# Fitting a helical minibinder to a CarD-like protein

How can a small helical protein cover greasy side chains, pair with exposed backbone and accommodate lysines, all on one surface? That is the problem posed by this CarD-like/TRCF RNAP-interacting domain-containing protein from Bacillota.

Target sequence: MNNYFISKDNKSGEIVYLEYDKEGYKVTPKRKKEDAIEVNKIVFVSPKLTEKLIKKKIDHKLDKLLYELNLINIDDEDNDSGNSEKIRDMLKEAEKFRLSIINNYKKYLGNSYITLTLKKMQIIIDGYKAKLYAIKERENEKILISMFNQMRVEEEPEKKGKGR

Starting binder: EEEMSEEEREERRAKLEELKSQVEPLLKILEDMGGDDPDFQEVREQLKELLKMLEQMKEGFYTPEMFIQVVQMVQSYQELVALLQEI

This is the structural model for those sequences.
């Protein structure tokens, strides 16, 4: 049984074909180039390619989070309950993603990219929080108006004292 | 001469077939990911070449060192695809 491995000679730049035998490891031409497997070209994903792929996925996720933020129309008060639920779900997703960047992905990425990306995430998270706050403010106003109107109804019958 | 028994060769062929079955789903996942992006095209081509290498190794032309490297390669792609899917 013969085994072949492709190597590149560091000094000459020539492709050499390695055949293992009982006596050990040799560096000799044994087969034509077409018959060889180009191991170092094809098989390990490079750290640089890994970084590029991860950045593209992270950038796409940020774009998606921002897109969803912009779709939420809080001026539609009839949908306050639905919007509030959606915003809470998106905040949960965004916070989970921020932790994943810190804990899982940063080892593949440069520090400046991580810093900028976390700033972008915080801006997006703050945007969601601002919309949620606006919905909560509107809800509180409705409660205060209802309480004020109830006090007026109760005061009006008693204060007039028309007795009846 | 032959240093591996027929039982050892059959076991190694089964291991290579298992590795191939682990790589094929990764390529399928990546085919659905990234569209026409050149970097995603590059990693898909790398997986296709890994599948080709696994098929060639089943024909008996490899060392134990090559087998260990191929296992590590499969593991590295498994980790990468898992990361990309998580995002």
């Amino acid at each position: 049984m013969n085994n072949y491995f492709i190597s590149k000679d560091n000094k000459s730049g020539e492709i050499v074909y390695l055949e293992y035998d009982k006596e050990g490891y040799k560096v000799t031409p044994k087969r034509k180039k077409e018959d060889a497997i180009e191991v170092n070209k094809i098989v390990f994903v490079s750290p640089k390619l890994t970084e590029k792929l991860i950045k593209k996925k992270i950038d796409h996720k940020l774009d998606k989070l921002l897109y969803e933020l912009n779709l939420i129309n809080i001026d539609d008060e009839d949908n306050d309950s639905g919007n509030s639920e959606k915003i809470r779900d998106m905040l949960k997703e965004a916070e989970k993603f921020r932790l994943s960047i810190i804990n899982n992905y940063k080892k593949y990425l440069g520090n400046s990219y991580i810093t900028l990306t976390l700033k972008k995430m915080q801006i997006i998270i703050d945007g969601y929080k601002a919309k949620l706050y606006a919905i909560k403010e509107r809800e509180n106003e409705k409660i205060l108006i209802s309480m004020f109107n109830q006090m007026r109804v109760e005061e009006e019958p008693e204060k007039k004292g028309k007795g009846r | 001469e032959e240093e591996m028994s027929e039982e050892e060769r059959e076991e190694r062929r089964a291991k290579l077939e298992e590795l191939k079955s682990q790589v094929e789903p990764l390529l399928k996942i990546l085919e659905d990911m990234g569209g026409d992006d050149p970097d995603f095209q590059e990693v898909r081509e790398q997986l296709k070449e890994l599948l080709k290498m696994l098929e060639q190794m089943k024909e008996g032309f490899y060392t134990p060192e090559m087998f260990i490297q191929v296992v590590q390669m499969v593991q590295s792609y498994q980790e990468l695809v898992a990361l990309l899917q998580e995002i």

All structures and binding effects here are computed, and none has been tested at the bench. Each step mutates the binder and is compared with the baseline, the best design so far.

## Helix 2 and the ends of helix 3

What do p.Glu3Tyr, p.Glu42Tyr and p.Gln69Arg do together? Predicted binding is about the same, so the baseline stays. Position 3 remains off the interface, Tyr42 touches target Leu49 as glutamate did, and Arg69 rests against target Phe44, which glutamine only grazed. The binder shifts, gaining some contacts and losing others.

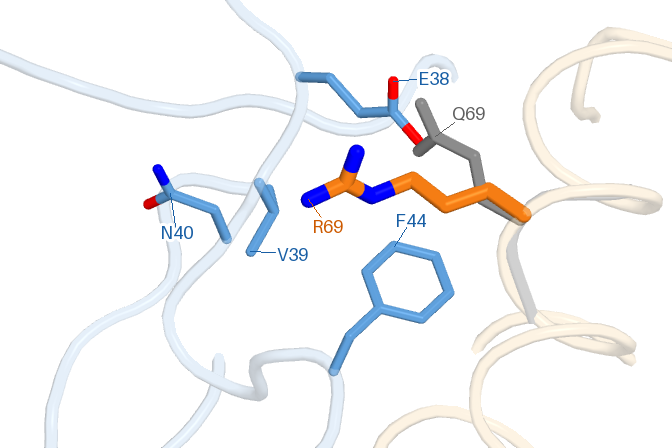
p.Gln69Arg near target Val39 and Phe44, with the old side chain gray and overlaid on the new pose, the new one orange and target residues blue. The close-ups each come from a single predicted structure, whose polar contacts are dashed; the text goes by what most predictions agree on, which may be fewer bonds.

How does the complex respond to p.Glu49Lys, p.Met66Leu and p.Leu84Ala? Predicted binding is far weaker, with no reliable placement of the binder. Glu49 had no lasting contact, Met66 touched target Phe5, and Leu84 covered target Leu53, Ile54 and Lys57. Shrinking that leucine is a plausible cause, though it is not isolated.

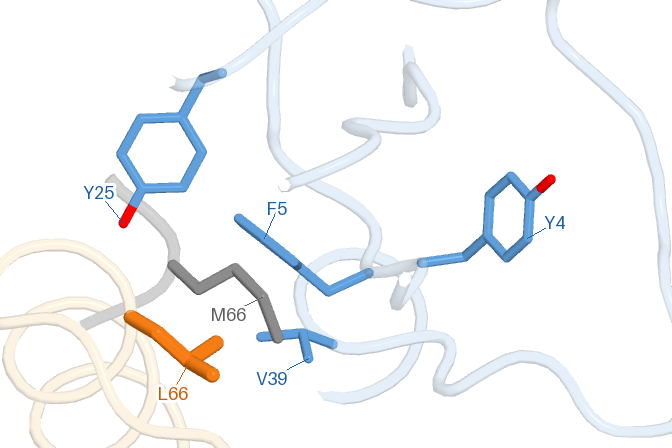
p.Met66Leu with target Tyr4, Phe5, Tyr25 and Val39.

What about p.Glu3Lys, p.Phe40Val and p.Ile87Met? They are predicted to destabilize the complex greatly, leaving its geometry uncertain. Position 3 was off the interface, but Phe40 lay across target Leu53, Lys56 and Lys57, and Ile87 met target Lys57, Ile58, Phe97 and Tyr105. Either nonpolar fit may have suffered.

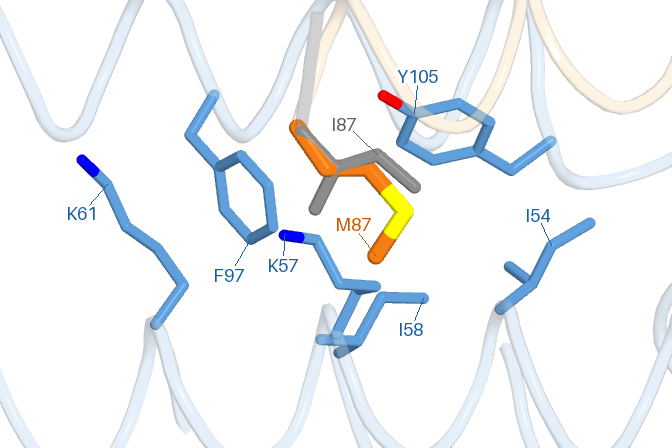
p.Ile87Met with target Ile54, Lys57, Ile58, Phe97 and Tyr105.

What does p.Glu42Phe do alone? It is predicted to stabilize the complex and enters the baseline. Glutamate touched target Leu49, while the ring also reaches target Val43, probably suiting these greasy neighbors better than a charge. As the binder shifts, its Gln46 and Ser76 gain hydrogen bonds to the backbone of target Val43 and Val45, respectively. The earlier tyrosine came with other mutations, so the rings cannot be compared cleanly.

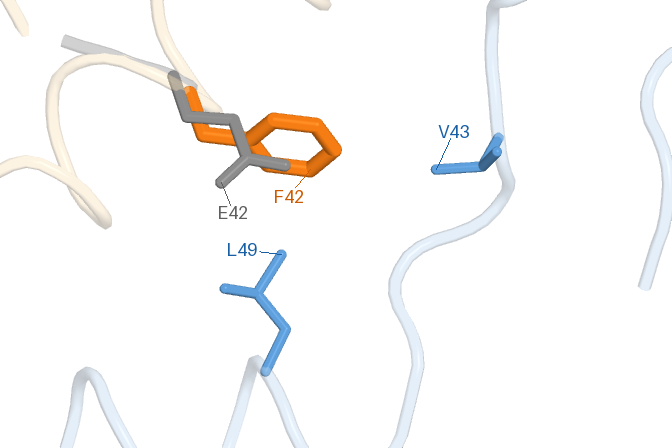
p.Glu42Phe with target Val43 and Leu49.

## The middle of the interface and its margins

Where do p.Met53Phe, p.Glu59Asp and p.Leu80Ala lead? Predicted binding is much weaker. Phe53 keeps target Ile42 and adds target Phe5, while Asp59 loses only glancing contacts. Ala80 retains target Val45 but no longer reaches target Thr50 or Leu53, so a gap in the packing is a likely contributor.

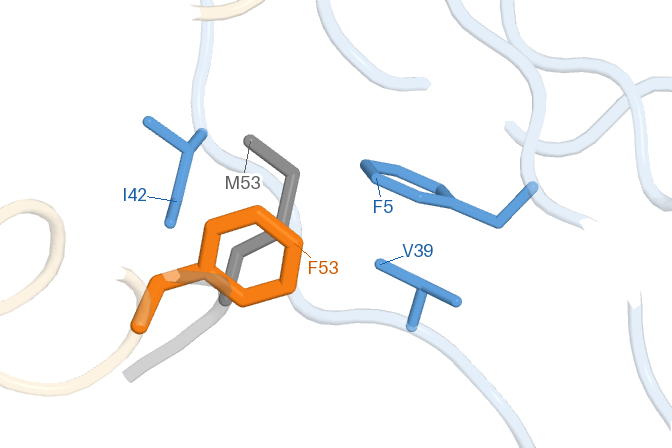
p.Met53Phe with target Phe5, Val39 and Ile42.

How do p.Asp39Val, p.Gln69Asn and p.Leu80Asn fare? The set is predicted to destabilize the complex severely, and no dependable arrangement emerges. Valine cannot form Asp39's salt bridge to target Lys56, and Asn80 brings a polar amide to a largely nonpolar patch. Both could matter more than shortening Gln69, which only brushed target Phe44.

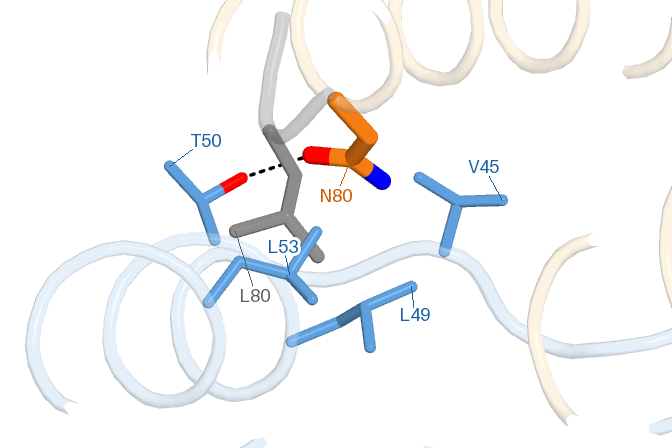
p.Leu80Asn with target Val45, Leu49, Thr50 and Leu53.

Does p.Gly60Tyr make a difference? Predicted binding is essentially unchanged, and the baseline keeps glycine. This loop position skimmed target Ser7, and the added ring finds no lasting partner.

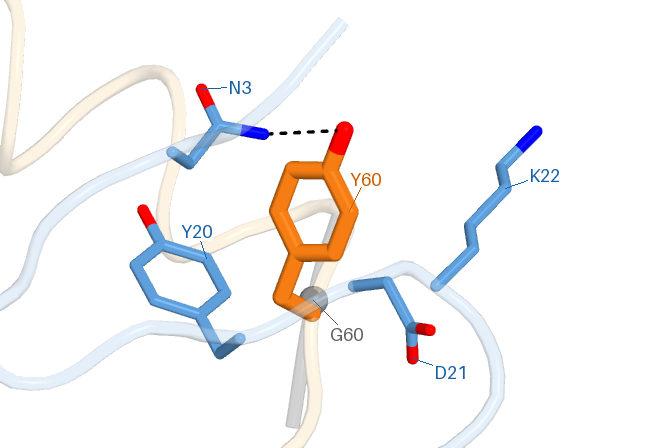
p.Gly60Tyr, overlaid on the new pose, with target Asn3, Tyr20, Asp21 and Lys22.

What is the effect of p.Val43Ala? Predicted binding is weaker. The binder's valine leaned on target Leu49, whereas alanine only grazes target Leu53, suggesting too little nonpolar bulk. The binder also moves, and its Gln72 leaves target Phe44.

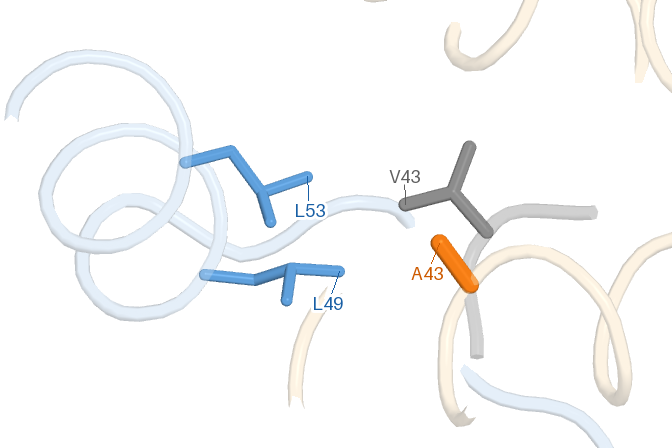
p.Val43Ala with target Leu49 and Leu53.

And p.Tyr77Arg? It is predicted to destabilize the complex greatly. Arginine preserves the hydrogen bond to the backbone of target Val43 but loses tyrosine's contact with target Val45, and other packing loosens as the binder shifts. The bond alone appears insufficient without the ring's nonpolar surface.

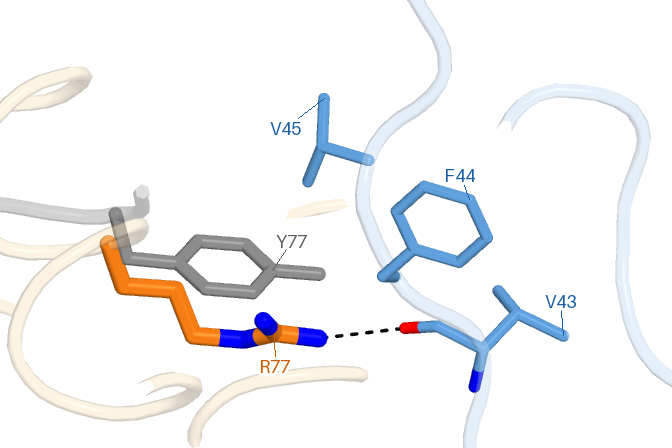
p.Tyr77Arg with target Val43, Phe44 and Val45.

What follows from p.Phe42Leu, p.Leu50Val and p.Leu84Phe? Predicted binding is far weaker, with no trustworthy docking. Phe42 covered target Val43 and Leu49, Leu50 brushed target Ile42, and Leu84 met target Leu53 and Ile54. All the replacements are nonpolar, so shape may be at fault, though no single mutation can be blamed.

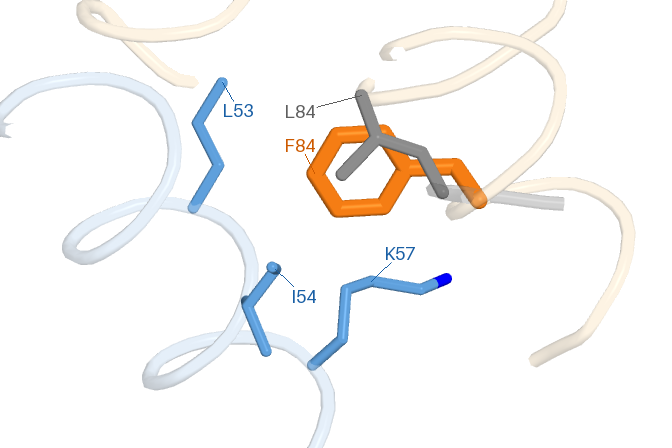
p.Leu84Phe with target Leu53, Ile54 and Lys57.

Does p.Glu1Asp matter? Its predicted effect is neutral, and it is not kept. Neither acid holds on to the target, although the binder shifts and its Ser76 loses the hydrogen bond to target Val45.

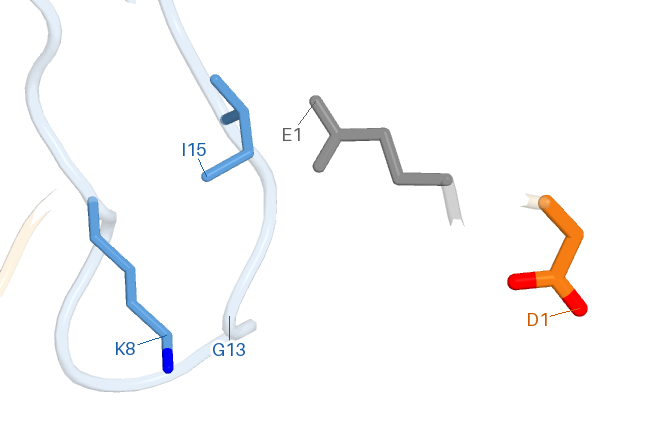
p.Glu1Asp with target Lys8, Gly13 and Ile15.

## Along the target's strands

What happens with p.Ser76Asp? Predicted binding is weaker. Aspartate still touches target Val45 but lacks serine's backbone hydrogen bond. That bond also vanished in the previous step at no clear cost, so extra bulk or charge beside a greasy residue may be the larger problem.

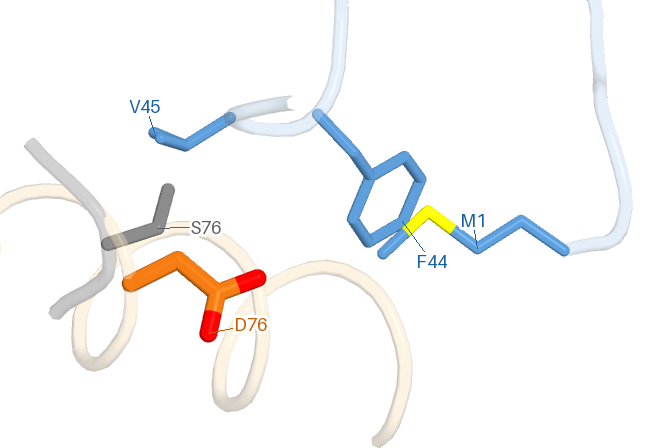
p.Ser76Asp with target Phe44 and Val45.

How does the combination of p.Leu50Ile, p.Gln56Val and p.Met66Leu perform? It is predicted to stabilize the complex, and all three join the baseline. Ile50 settles against target Ile42, which leucine only brushed. Val56 meets target Ile37, where glutamine had no lasting contact, and Leu66 trades target Phe5 and Ile6 for Tyr4. The binder's Glu49 also gains a hydrogen bond to the backbone of target Asn40.

Closer nonpolar packing may explain the gain, but the credit is shared. Leu66 also appeared in an earlier, much weaker set, so its own effect is unknown.

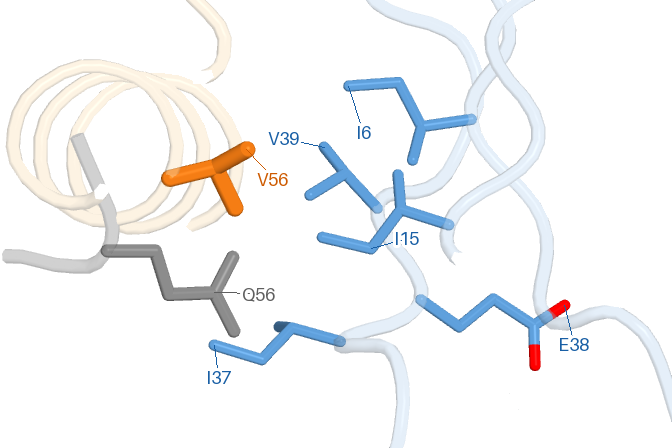
p.Gln56Val with target Ile6, Ile15, Ile37 and Val39.

What does p.Phe61Tyr change? Predicted binding is about level, and phenylalanine stays. It touched target Ile6, Ile15 and Tyr17, whereas tyrosine has no persistent partner. The contacts do not explain why this loss costs so little.

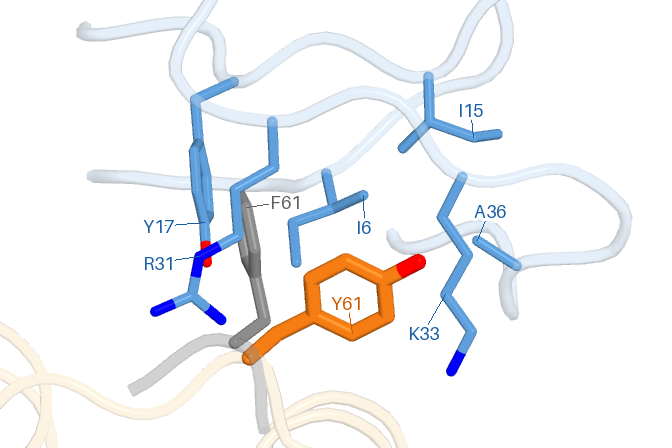
p.Phe61Tyr with target Ile6, Ile15 and Tyr17.

What comes of p.Asp32Glu, p.Lys52Glu and p.Ser76Gln? Together they are predicted to destabilize the complex. Position 32 stays off the interface, and Glu52 loses lysine's faint contacts with target Glu38 and Val39. Gln76 keeps the backbone bond to target Val45 and adds target Phe44, but the shifted binder loses its Glu49 bond and Gln72 contact. Crowding or charge repulsion could contribute.

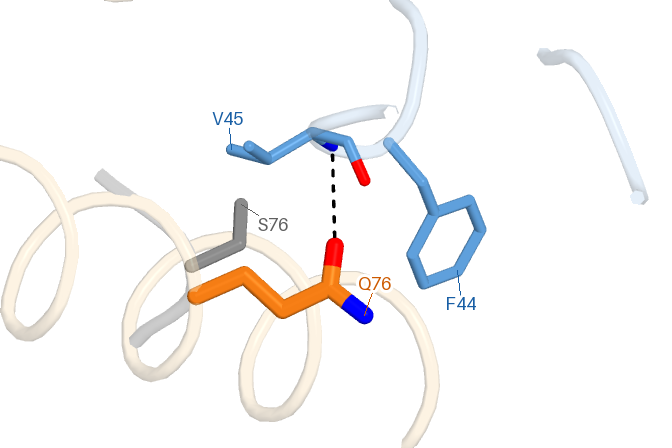
p.Ser76Gln with target Phe44 and Val45.

## Polar partners across the interface

How do p.Met33Glu, p.Asp39Gln and p.Ser76Phe affect the complex? Predicted binding is much weaker, and the binder cannot be placed with confidence. Met33 lay against target Lys57, Asp39 formed salt bridges with target Lys52 and Lys56, and Ser76 bonded to target Val45. Neutralizing the aspartate and replacing the small hydroxyl with a ring are both plausible costs.

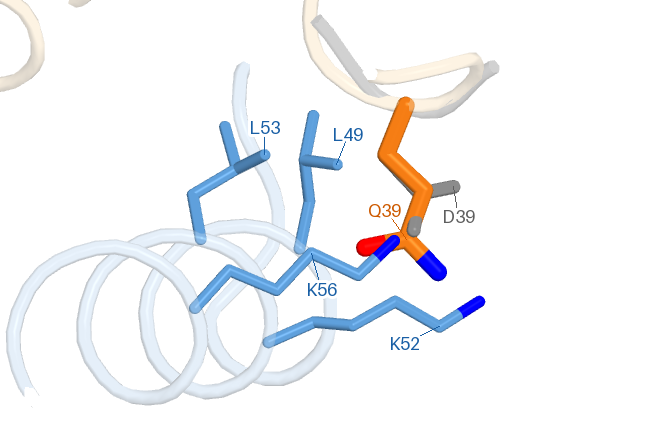
p.Asp39Gln, overlaid on the baseline pose, with target Leu49, Lys52, Leu53 and Lys56.

What results from p.Glu49Ile, p.Ser76His and p.Tyr77His? The set is predicted to destabilize the complex, so the baseline stands. Ile49 exchanges the backbone bond to target Asn40 for contacts with target Tyr20, Tyr25 and Val43. Both histidines keep their backbone bonds, but His77 loses packing against target Val45, as arginine did. The binder shifts and its Gln46 loses its backbone bonds, perhaps outweighing the new contacts.

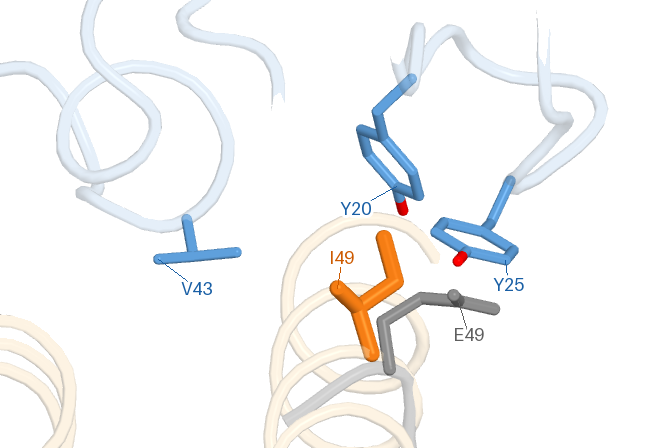
p.Glu49Ile, overlaid on the new pose, with target Tyr20, Tyr25 and Val43.

## What this target asks of a binder

The best design carries p.Glu42Phe, p.Leu50Ile, p.Gln56Val and p.Met66Leu. Its modelled interface is confident, and its predicted binding is stronger than at the start.

Final binder: EEEMSEEEREERRAKLEELKSQVEPLLKILEDMGGDDPDFQFVREQLKEILKMLEVMKEGFYTPELFIQVVQMVQSYQELVALLQEI

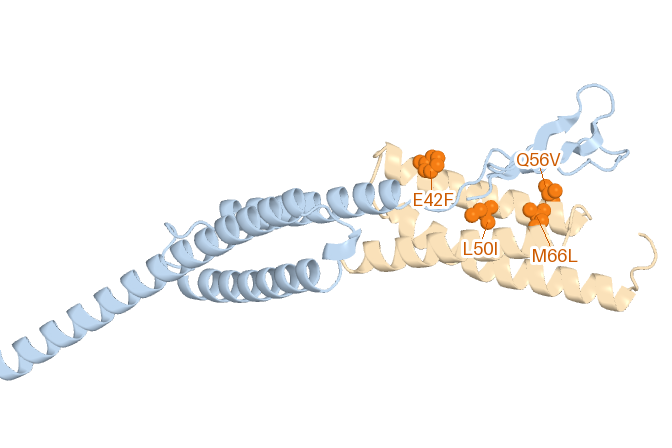
The whole final complex, with the target pale blue, the binder pale orange and the side chains that differ from the start as orange spheres.

The predictions favor nonpolar side chains of fitting shape. Single mutations support the binder's Phe42 and Val43 near target Leu49, and Tyr77, which both covers target Val45 and bonds to the neighboring backbone. Evidence from combined mutations is less certain. It favors Phe40, Leu80, Leu84 and Ile87 along the target helix around Leu53, and Ile50, Val56 and Leu66 as a group facing target Ile42, Ile37 and Tyr4.

Among polar residues, the predictions favor a small, neutral Ser76, since every variant with a larger residue there fares worse. More tentatively, they favor an acidic Asp39 by target Lys52 and Lys56, with Gln46 and Glu49 bonding to target backbone.

They argue against shrinking the nonpolar anchors, placing charged or polar groups on greasy patches, and keeping a hydrogen bond at the expense of the packing around it. The mutations tried at binder positions 1, 60 and 61 offer no predicted gain.